Interviewer: What surface does this minibinder cover on its target, a putative transcriptional regulator from Salinispora?

The target sequence is MYIWLVTSRRTTLRQALHRATGAMTAQQVADDVGWPVETTRLHLEELVGAQLAERVPGAPRGRGRPPMTYRATVGMDTAGPTQYRLLAGLLARTLREQPNGRALARDAGRAWASEQPTEAIDGAPLSRAATALTSRFEAHEFAPTSTVTGDRADITLWHCPFLDLIADHGDVICSLHDGMVDGITRAAAGTSVTAQLTAFPRPDSCRITLTRRTRRKD

The 90-residue starting binder is SKVEEVRKKIERLADELQRENPAFRTPEGRELMRRLYRRLREPNPDRNLKLQQIRILLREVEEEFGLDMTPRQRRELRRLMRELEELMEQ

Predicted starting complex, target first:
């Protein structure tokens, strides 16, 4: 079923009601939107049930009961259409244009990672980080799969939920994603595990590489 | 570098499309080309992200303007996208 078809009907009817200088009968709305009157009345009553329209008794016409009319309620439909892609793109562009925009994006991703309580995870630091990253990114639709071999784990992310913004804004969006990886890893394993995000080592995925930190002599 | 060679090929195709196909001179076509040229020209320390951004934009060109391109131009576009994929895997 097309969700747009349902939303479009609600929007179409509220626009018709707002075009009027007064309340409208179902027939007047039907004439305005070009629909059969019975269908129009059904959907007007759906709007009333959703508190997006109200019934108003019409002016008397002779001896009969006044016809029922409808008027849009005050306020906007909080379940109505959204344009978060446009909003996110404008904000990402603004951030990209700042000299420190990538760093700010990374900080935002790290901050987001710390805003959720982290459940205790048993096990070695590498396993804790891999589990935390897999769980958090699964919940946000990154489609993770993971492998653990010895002192390394690889998490492949088969989807990017931000994909439609990557072409124009990937430099800040992938920095944000890197910050998320860093924040989750540190919450789960502190400094015992190094995490590295590789954006698109192939066209169909991103990869997180986790390694156990070792003391180095340089 | 192989990346620079592919970038130049893509730039030449974009120049050809704008010259030969009126659809790329509409407001929508000009905006898409502007986004493509920007990505081709701007440095990005993340090599694969840049290659993917370019690949996504070439896909948008095909999806939005494929019917306004000749078969040869479409074949060249698809060939360049495959070259980008190959470079990403190196």
């Amino acid at each position: 079923m097309y969700i747009w078809l349902v939303t479009s009907r609600r929007t179409t009817l509220r626009q018709a009601l707002h075009r009027a200088t007064g309340a409208m009968t179902a027939q007047q709305v039907a004439d305005d939107v070009g629909w059969p009157v019975e269908t129009t009345r059904l959907h007007l009553e759906e709007l009333v049930g959703a508190q997006l329209a109200e019934r108003v008794p019409g002016a008397p016409r002779g001896r009969g009961r006044p016809p029922m009319t409808y008027r849009a309620t005050v306020g906007m439909d909080t379940a109505g259409p959204t344009q978060y892609r446009l909003l996110a793109g404008l904000l990402a562009r603004t951030l990209r244009e700042q000299p420190n925009g990538r760093a700010l994006a990374r900080d935002a991703g790290r901050a987001w990672a710390s805003e959720q309580p982290t459940e205790a995870i048993d096990g070695a630091p590498l396993s804790r980080a891999a589990t935390a990253l897999t769980s958090r990114f699964e919940a946000h639709e990154f489609a993770p799969t993971s492998t653990v071999t010895g002192d390394r784990a690889d998490i492949t992310l088969w989807h990017c939920p931000f994909l439609d913004l990557i072409a124009d804004h990937g430099d800040v969006i992938c920095s944000l994603h890197d910050g998320m990886v860093d924040g989750i890893t540190r919450a789960a394993a502190g400094t015992s595990v190094t995490a590295q995000l590789t954006a698109f080592p192939r066209p169909d995925s991103c990869r997180i590489t986790l390694t156990r930190r070792t003391r180095r002599k340089d | 570098s192989k990346v620079e060679e592919v970038r130049k090929k893509i730039e030449r195709l974009a120049d050809e499309l704008q010259r030969e196909n009126p659809a790329f001179r509409t407001p929508e076509g000009r905006e898409l080309m502007r986004r493509l040229y920007r990505r081709l020209r701007e440095p990005n320390p993340d090599r694969n992200l840049k290659l993917q951004q370019i690949r996504i934009l070439l896909r948008e060109v095909e999806e939005e303007f494929g019917l306004d391109m000749t078969p040869r131009q479409r074949r060249e576009l698809r060939r360049l996208m495959r070259e980008l994929e190959e470079l990403m895997e190196q």

Designer: It covers a helical patch from target Leu163 to Cys174 and a loop from Ala199 to Pro203, with Arg96 and Arg102 nearby. The binder's third helix supplies most contacts, helped by its second and fourth. All structures and outcomes here come from computation, with nothing measured in a laboratory.

Interviewer: What does Glu63Asp do to the binder?

Designer: Predicted binding is stronger, so this becomes the running best. The substitution shortens an acidic side chain on the third helix. Neither version keeps a contact with the target, so the contacts don't explain the gain.

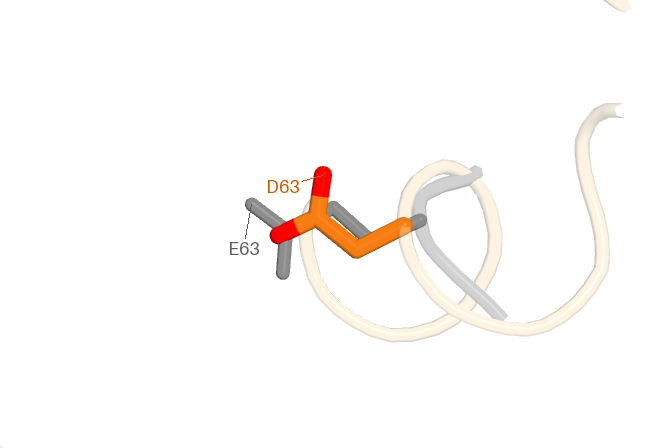
Glu63Asp is shown with the old side chain gray and the new one orange; target residues, blue in close-ups, are too distant to appear. In every panel, a dashed line is a polar contact in that particular model; the discussion ignores those that don't recur across predictions.

Interviewer: How about Arg35Tyr/Leu49Lys/Gln53His?

Designer: Predicted binding is much weaker, and the variant can't be placed reliably on the target. In the running best, binder Arg35 forms a salt bridge with target Asp168, Leu49 rests against target Gly170, Cys174 and Phe200, and Gln53 hydrogen-bonds to the backbone of target Ile166. Putting charged lysine into that nonpolar patch may be costly, but all three substitutions could contribute.

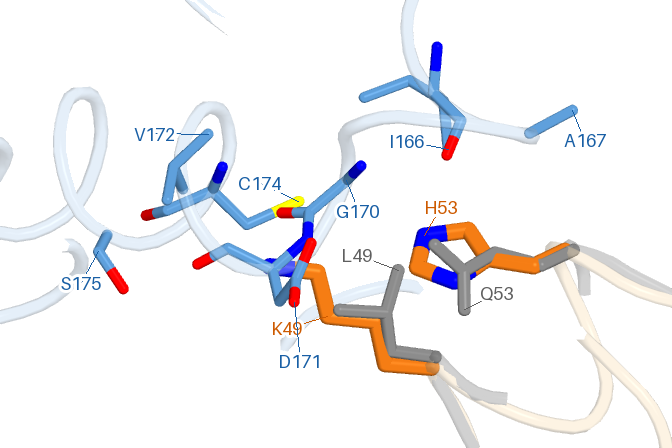
Gln53His and Leu49Lys are overlaid on the earlier pose, near target Ile166, Ala167, Gly170 and Cys174.

Interviewer: And Arg39His, on the second helix?

Designer: It weakens predicted binding. Binder Arg39 sits near target Arg96, another positive charge. Histidine instead hydrogen-bonds to the backbone of target Ala167, and binder Arg38 gains a bond to the backbone of target Asp168. Those changes look favorable, which leaves the loss unexplained.

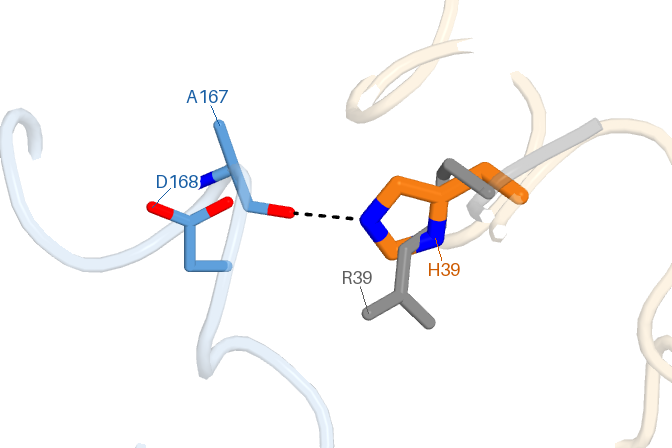
Arg39His is shown beside target Ala167 and Asp168.

Interviewer: What happens with Ile56Thr?

Designer: Binding is predicted to be far weaker, with no dependable model of the complex. Binder Ile56, on the third helix, lies against target Ile166 and Ala167. Threonine is smaller and carries a hydroxyl, so it probably covers this hydrophobic surface poorly.

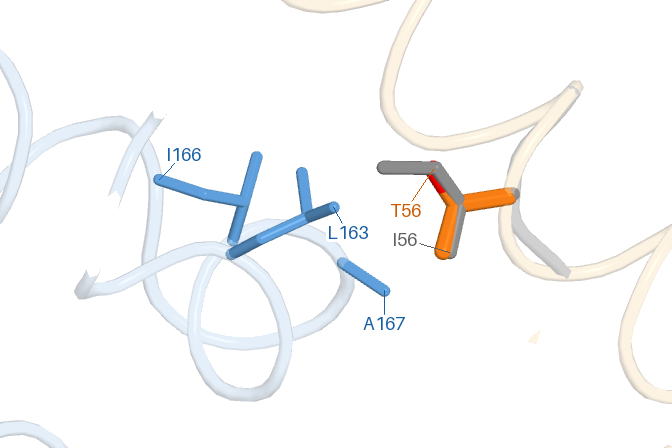
Ile56Thr is overlaid on the earlier pose, with target Leu163, Ile166 and Ala167.

Interviewer: How does Leu49Ile compare with the running best?

Designer: Its predicted binding is weaker. Isoleucine still meets target Gly170 and Cys174, but touches Ala199 in place of Phe200. It branches closer to the backbone than leucine does, and losing the aromatic partner suggests that shape matters here as well as hydrophobicity.

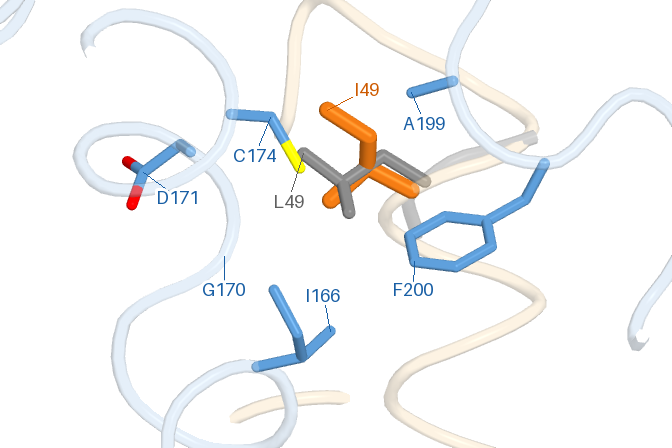
Leu49Ile is shown among target Gly170, Cys174, Ala199 and Phe200.

Interviewer: What about Arg39Ala/Gln52Met/Glu89Met?

Designer: Predicted binding is essentially unchanged, so the running best stays. Binder Ala39 removes a positive charge near target Arg96 and makes no lasting contact. Met52 keeps glutamine's packing against target Phe200 and Pro203, without the hydrogen bond to the proline's backbone. Met89, on the fourth helix, gives up a salt bridge to target Arg202 but lies against it and Pro203. Gains and losses may cancel.

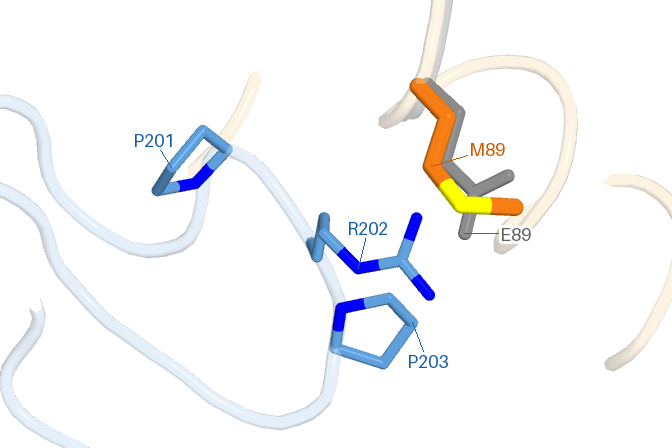
Glu89Met is shown with target Pro201, Arg202 and Pro203.

Interviewer: And Gln52Met/Ile56Leu/Glu89Met?

Designer: This strengthens predicted binding, and all three substitutions carry forward. Binder Leu56 keeps the contacts with target Ile166 and Ala167 and also reaches Leu163. Met52 packs against target Phe200 and Pro203, and Met89 against Arg202. Leucine's wider hydrophobic coverage is a plausible reason. However, unlike the previous variant, this one also keeps binder Arg39, which now hydrogen-bonds to the backbone of target Ala167, so leucine can't take sole credit.

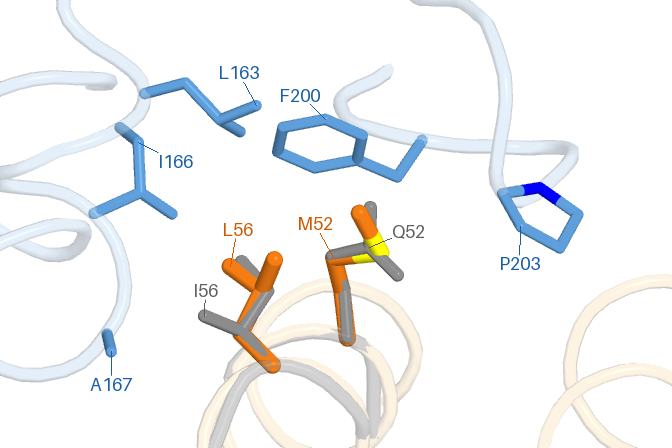
Ile56Leu and Gln52Met are shown with target Leu163, Ile166, Ala167, Phe200 and Pro203.

Interviewer: What does Leu57Phe do?

Designer: Modelled binding comes out weaker. On the third helix, leucine touches target Ala167, and the larger ring reaches Asp168 too. Meanwhile, binder Arg39 loses its hydrogen bond to the backbone of target Ala167, so the added bulk may disturb a useful neighbor.

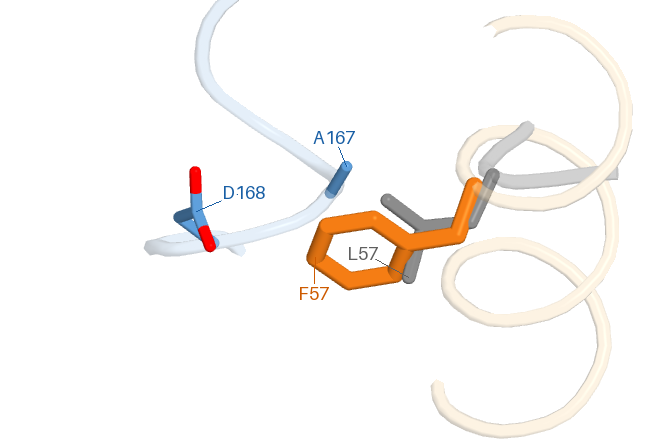
Leu57Phe is shown next to target Ala167 and Asp168.

Interviewer: How does Pro45Asn/Gln53Gly/Leu56Tyr fare?

Designer: Predicted binding is much weaker. In the binder's loop, Asn45 trades proline's contact with target Arg102 for a hydrogen bond to Asp171. Gly53 loses the bond to target Ile166 and only grazes it and Ala167, while Tyr56 retains just target Leu163. Binder Arg38 also replaces Arg39 in bonding to the backbone of target Asp168. Uncovering target Ile166 and Ala167 probably hurts, though no single cause is isolated.

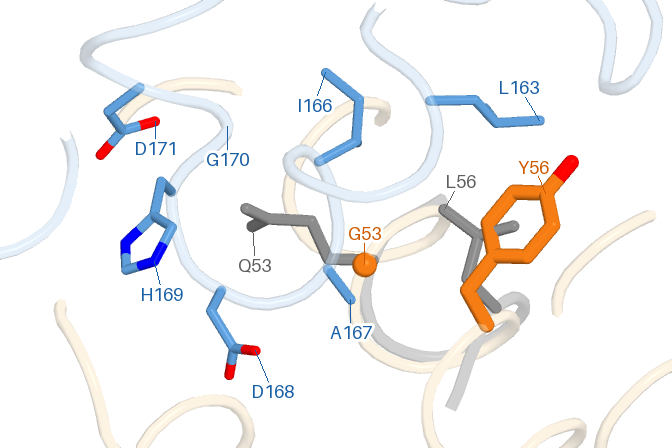
Gln53Gly and Leu56Tyr are shown near target Leu163, Ile166 and Ala167.

Interviewer: What comes of Arg38Gly/Arg39Tyr/Asn48Gln/Met89Phe?

Designer: Far weaker predicted binding. Binder Gly38 removes a like charge near target Arg96. Tyr39 keeps the backbone bonds to target Ala167 and Asp168 and adds packing, Gln48 bonds to the backbone of target Pro201 as well as Phe200, and Phe89 reaches target Pro203 besides Arg202. However, binder Leu49 loses target Cys174. That loss, or glycine destabilizing the second helix, might outweigh the additions, but the contacts don't settle it.

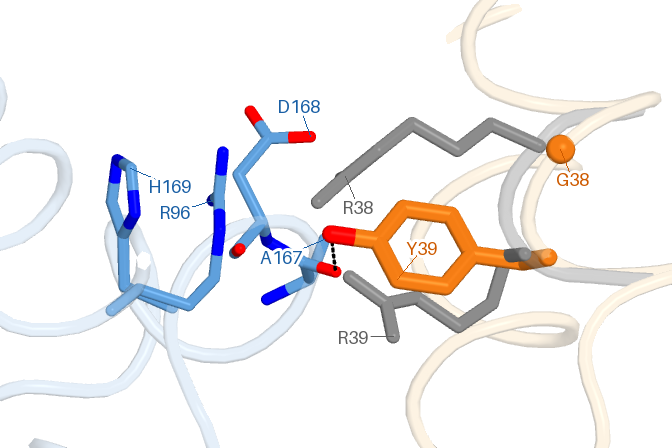
Arg39Tyr and Arg38Gly are shown with target Arg96, Ala167, Asp168 and His169.

Interviewer: And Asn44Arg, in the binder's loop?

Designer: The prediction is for weaker binding. Asparagine only brushes target Arg102 and Asp171. Arginine forms a salt bridge with Asp171, and binder Asn48 gains a bond to the backbone of target Pro201. But the new positive charge also approaches target Arg102, and that repulsion may dominate.

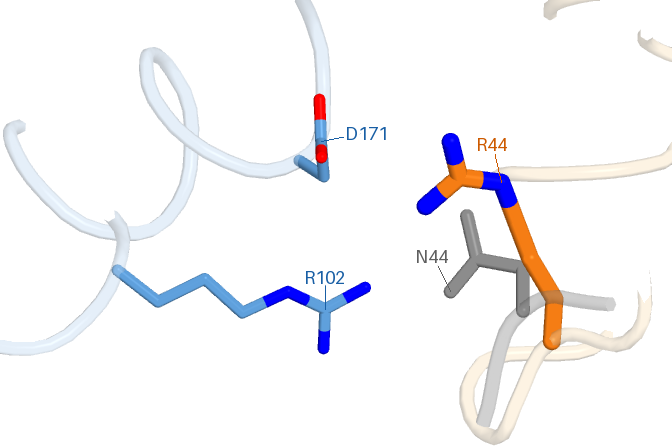
Asn44Arg is shown with target Arg102 and Asp171.

Interviewer: What about Arg35Val/Arg38Lys/Gln53Lys?

Designer: Predicted binding weakens sharply. Binder Val35 loses the salt bridge and scarcely reaches target Asp168, while Lys38 leaves a positive charge near target Arg96. Lys53 keeps its packing but swaps the backbone bond to target Ile166 for a salt bridge with Asp171. Binder Arg39 gains a salt bridge to target Asp168, and binder Asn44 a hydrogen bond to target Asp171. The new pairings apparently can't replace the old ones.

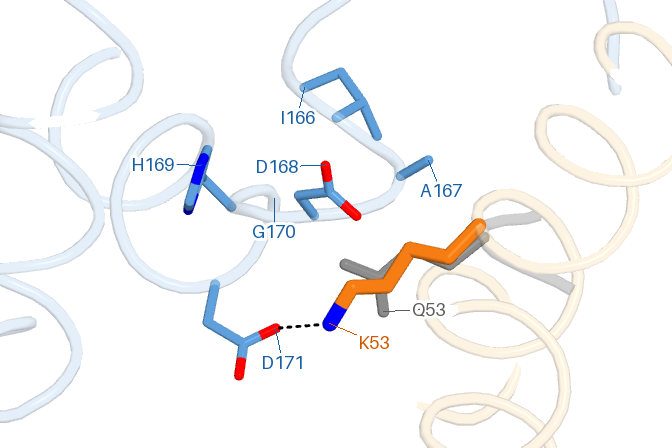
Gln53Lys is shown beside target residues Ile166 through Asp171.

Interviewer: How does Arg38Met/Gln53Pro/Arg55Tyr/Leu57Pro turn out?

Designer: Expected binding is much weaker, and the binder's placement is too uncertain to read contacts. In the running best, Arg38 sits near target Arg96, Gln53 and Leu57 meet target Ala167, and Arg55 touches target Pro203. Proline lacks the backbone hydrogen that helices rely on, so two of them could well distort the third helix.

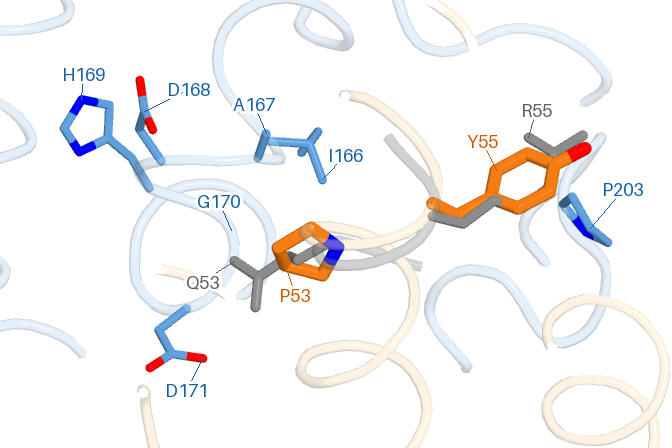
Gln53Pro and Arg55Tyr are overlaid on the earlier pose, near target Ile166, Ala167 and Pro203.

Interviewer: And Arg55Tyr alone?

Designer: Predicted binding stays about level, and the running best stands. Arginine's contact with target Pro203 disappears and tyrosine makes no stable replacement, so that contact seems dispensable. This also suggests that the previous loss owes more to the other substitutions.

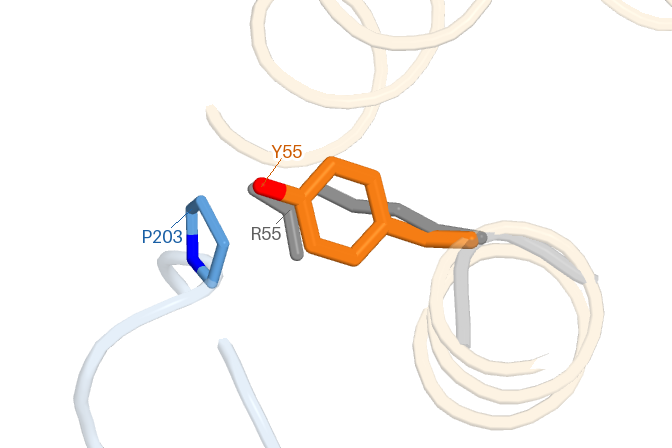
Arg55Tyr is shown with target Pro203.

Interviewer: What does Asn44Ser/Lys50Phe/Arg55Tyr/Leu77Val do?

Designer: It gives stronger predicted binding and becomes the running best. Binder Ser44 hydrogen-bonds to target Asp171, which asparagine only skims, without bringing a charge toward target Arg102. Binder positions 50 and 77 have no persistent target contact before or after, and Tyr55 again lets go of target Pro203. Elsewhere, binder Leu56 loses target Ala167, and binder Met88 loses target Phe200. Serine's bond is an appealing explanation, but the other substitutions could act through the binder's fold.

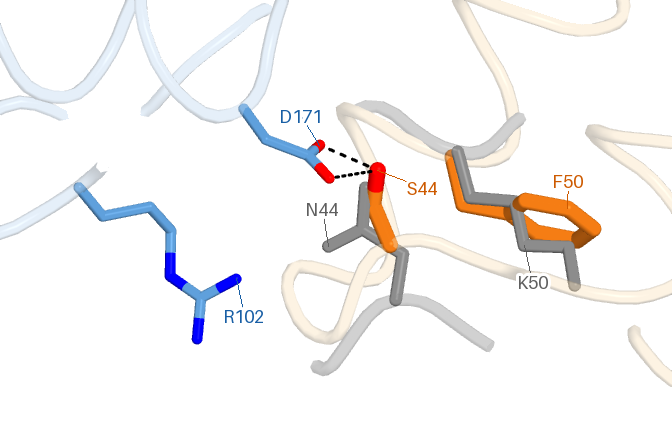
Asn44Ser and Lys50Phe are shown with target Arg102 and Asp171.

Interviewer: Which design is best overall?

Designer: That last variant, whose predicted binding is much stronger than the starting binder's, with a confidently modelled interface. It carries Asn44Ser/Lys50Phe/Gln52Met/Arg55Tyr/Ile56Leu/Glu63Asp/Leu77Val/Glu89Met.

Its sequence is SKVEEVRKKIERLADELQRENPAFRTPEGRELMRRLYRRLREPSPDRNLFLMQIYLLLREVEDEFGLDMTPRQRREVRRLMRELEELMMQ

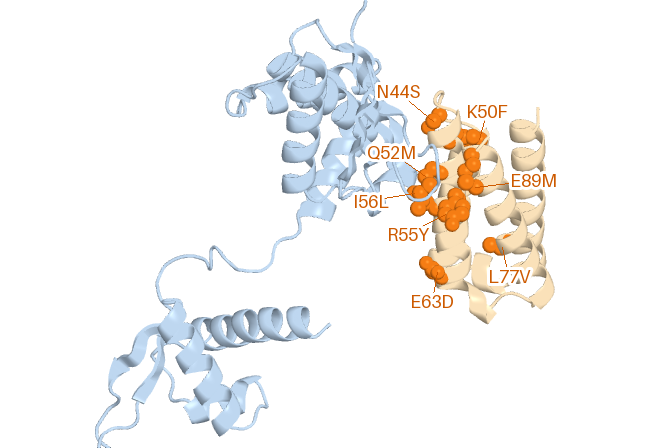
The whole final complex is shown with the target pale blue, the binder pale orange, and side chains that differ from the start as orange spheres.

Interviewer: So what does this target want from a binder?

Designer: The predictions favor an intact third helix with well-fitted hydrophobic side chains: Leu49 against target Gly170, Cys174 and Phe200, and Leu56 against target Leu163 and Ile166. Binder Leu57 covers target Ala167, while methionines at binder positions 52, 88 and 89 are accommodated along the target's loop.

Around that core, they favor keeping binder Gln53 and Asn48 bonded to the backbones of target Ile166 and Phe200, respectively, and binder Arg35, Arg39 and a small polar Ser44 facing target Asp168 and Asp171. Much of that polar evidence comes from combined substitutions, so it is less certain.

On the binder, the predictions argue against threonine at 56, isoleucine at 49, phenylalanine at 57, histidine at 39, arginine at 44, and probably glycine or proline within the contacting helices. Extra contacts alone don't ensure stronger predicted binding, especially when existing packing or backbone hydrogen bonds are lost.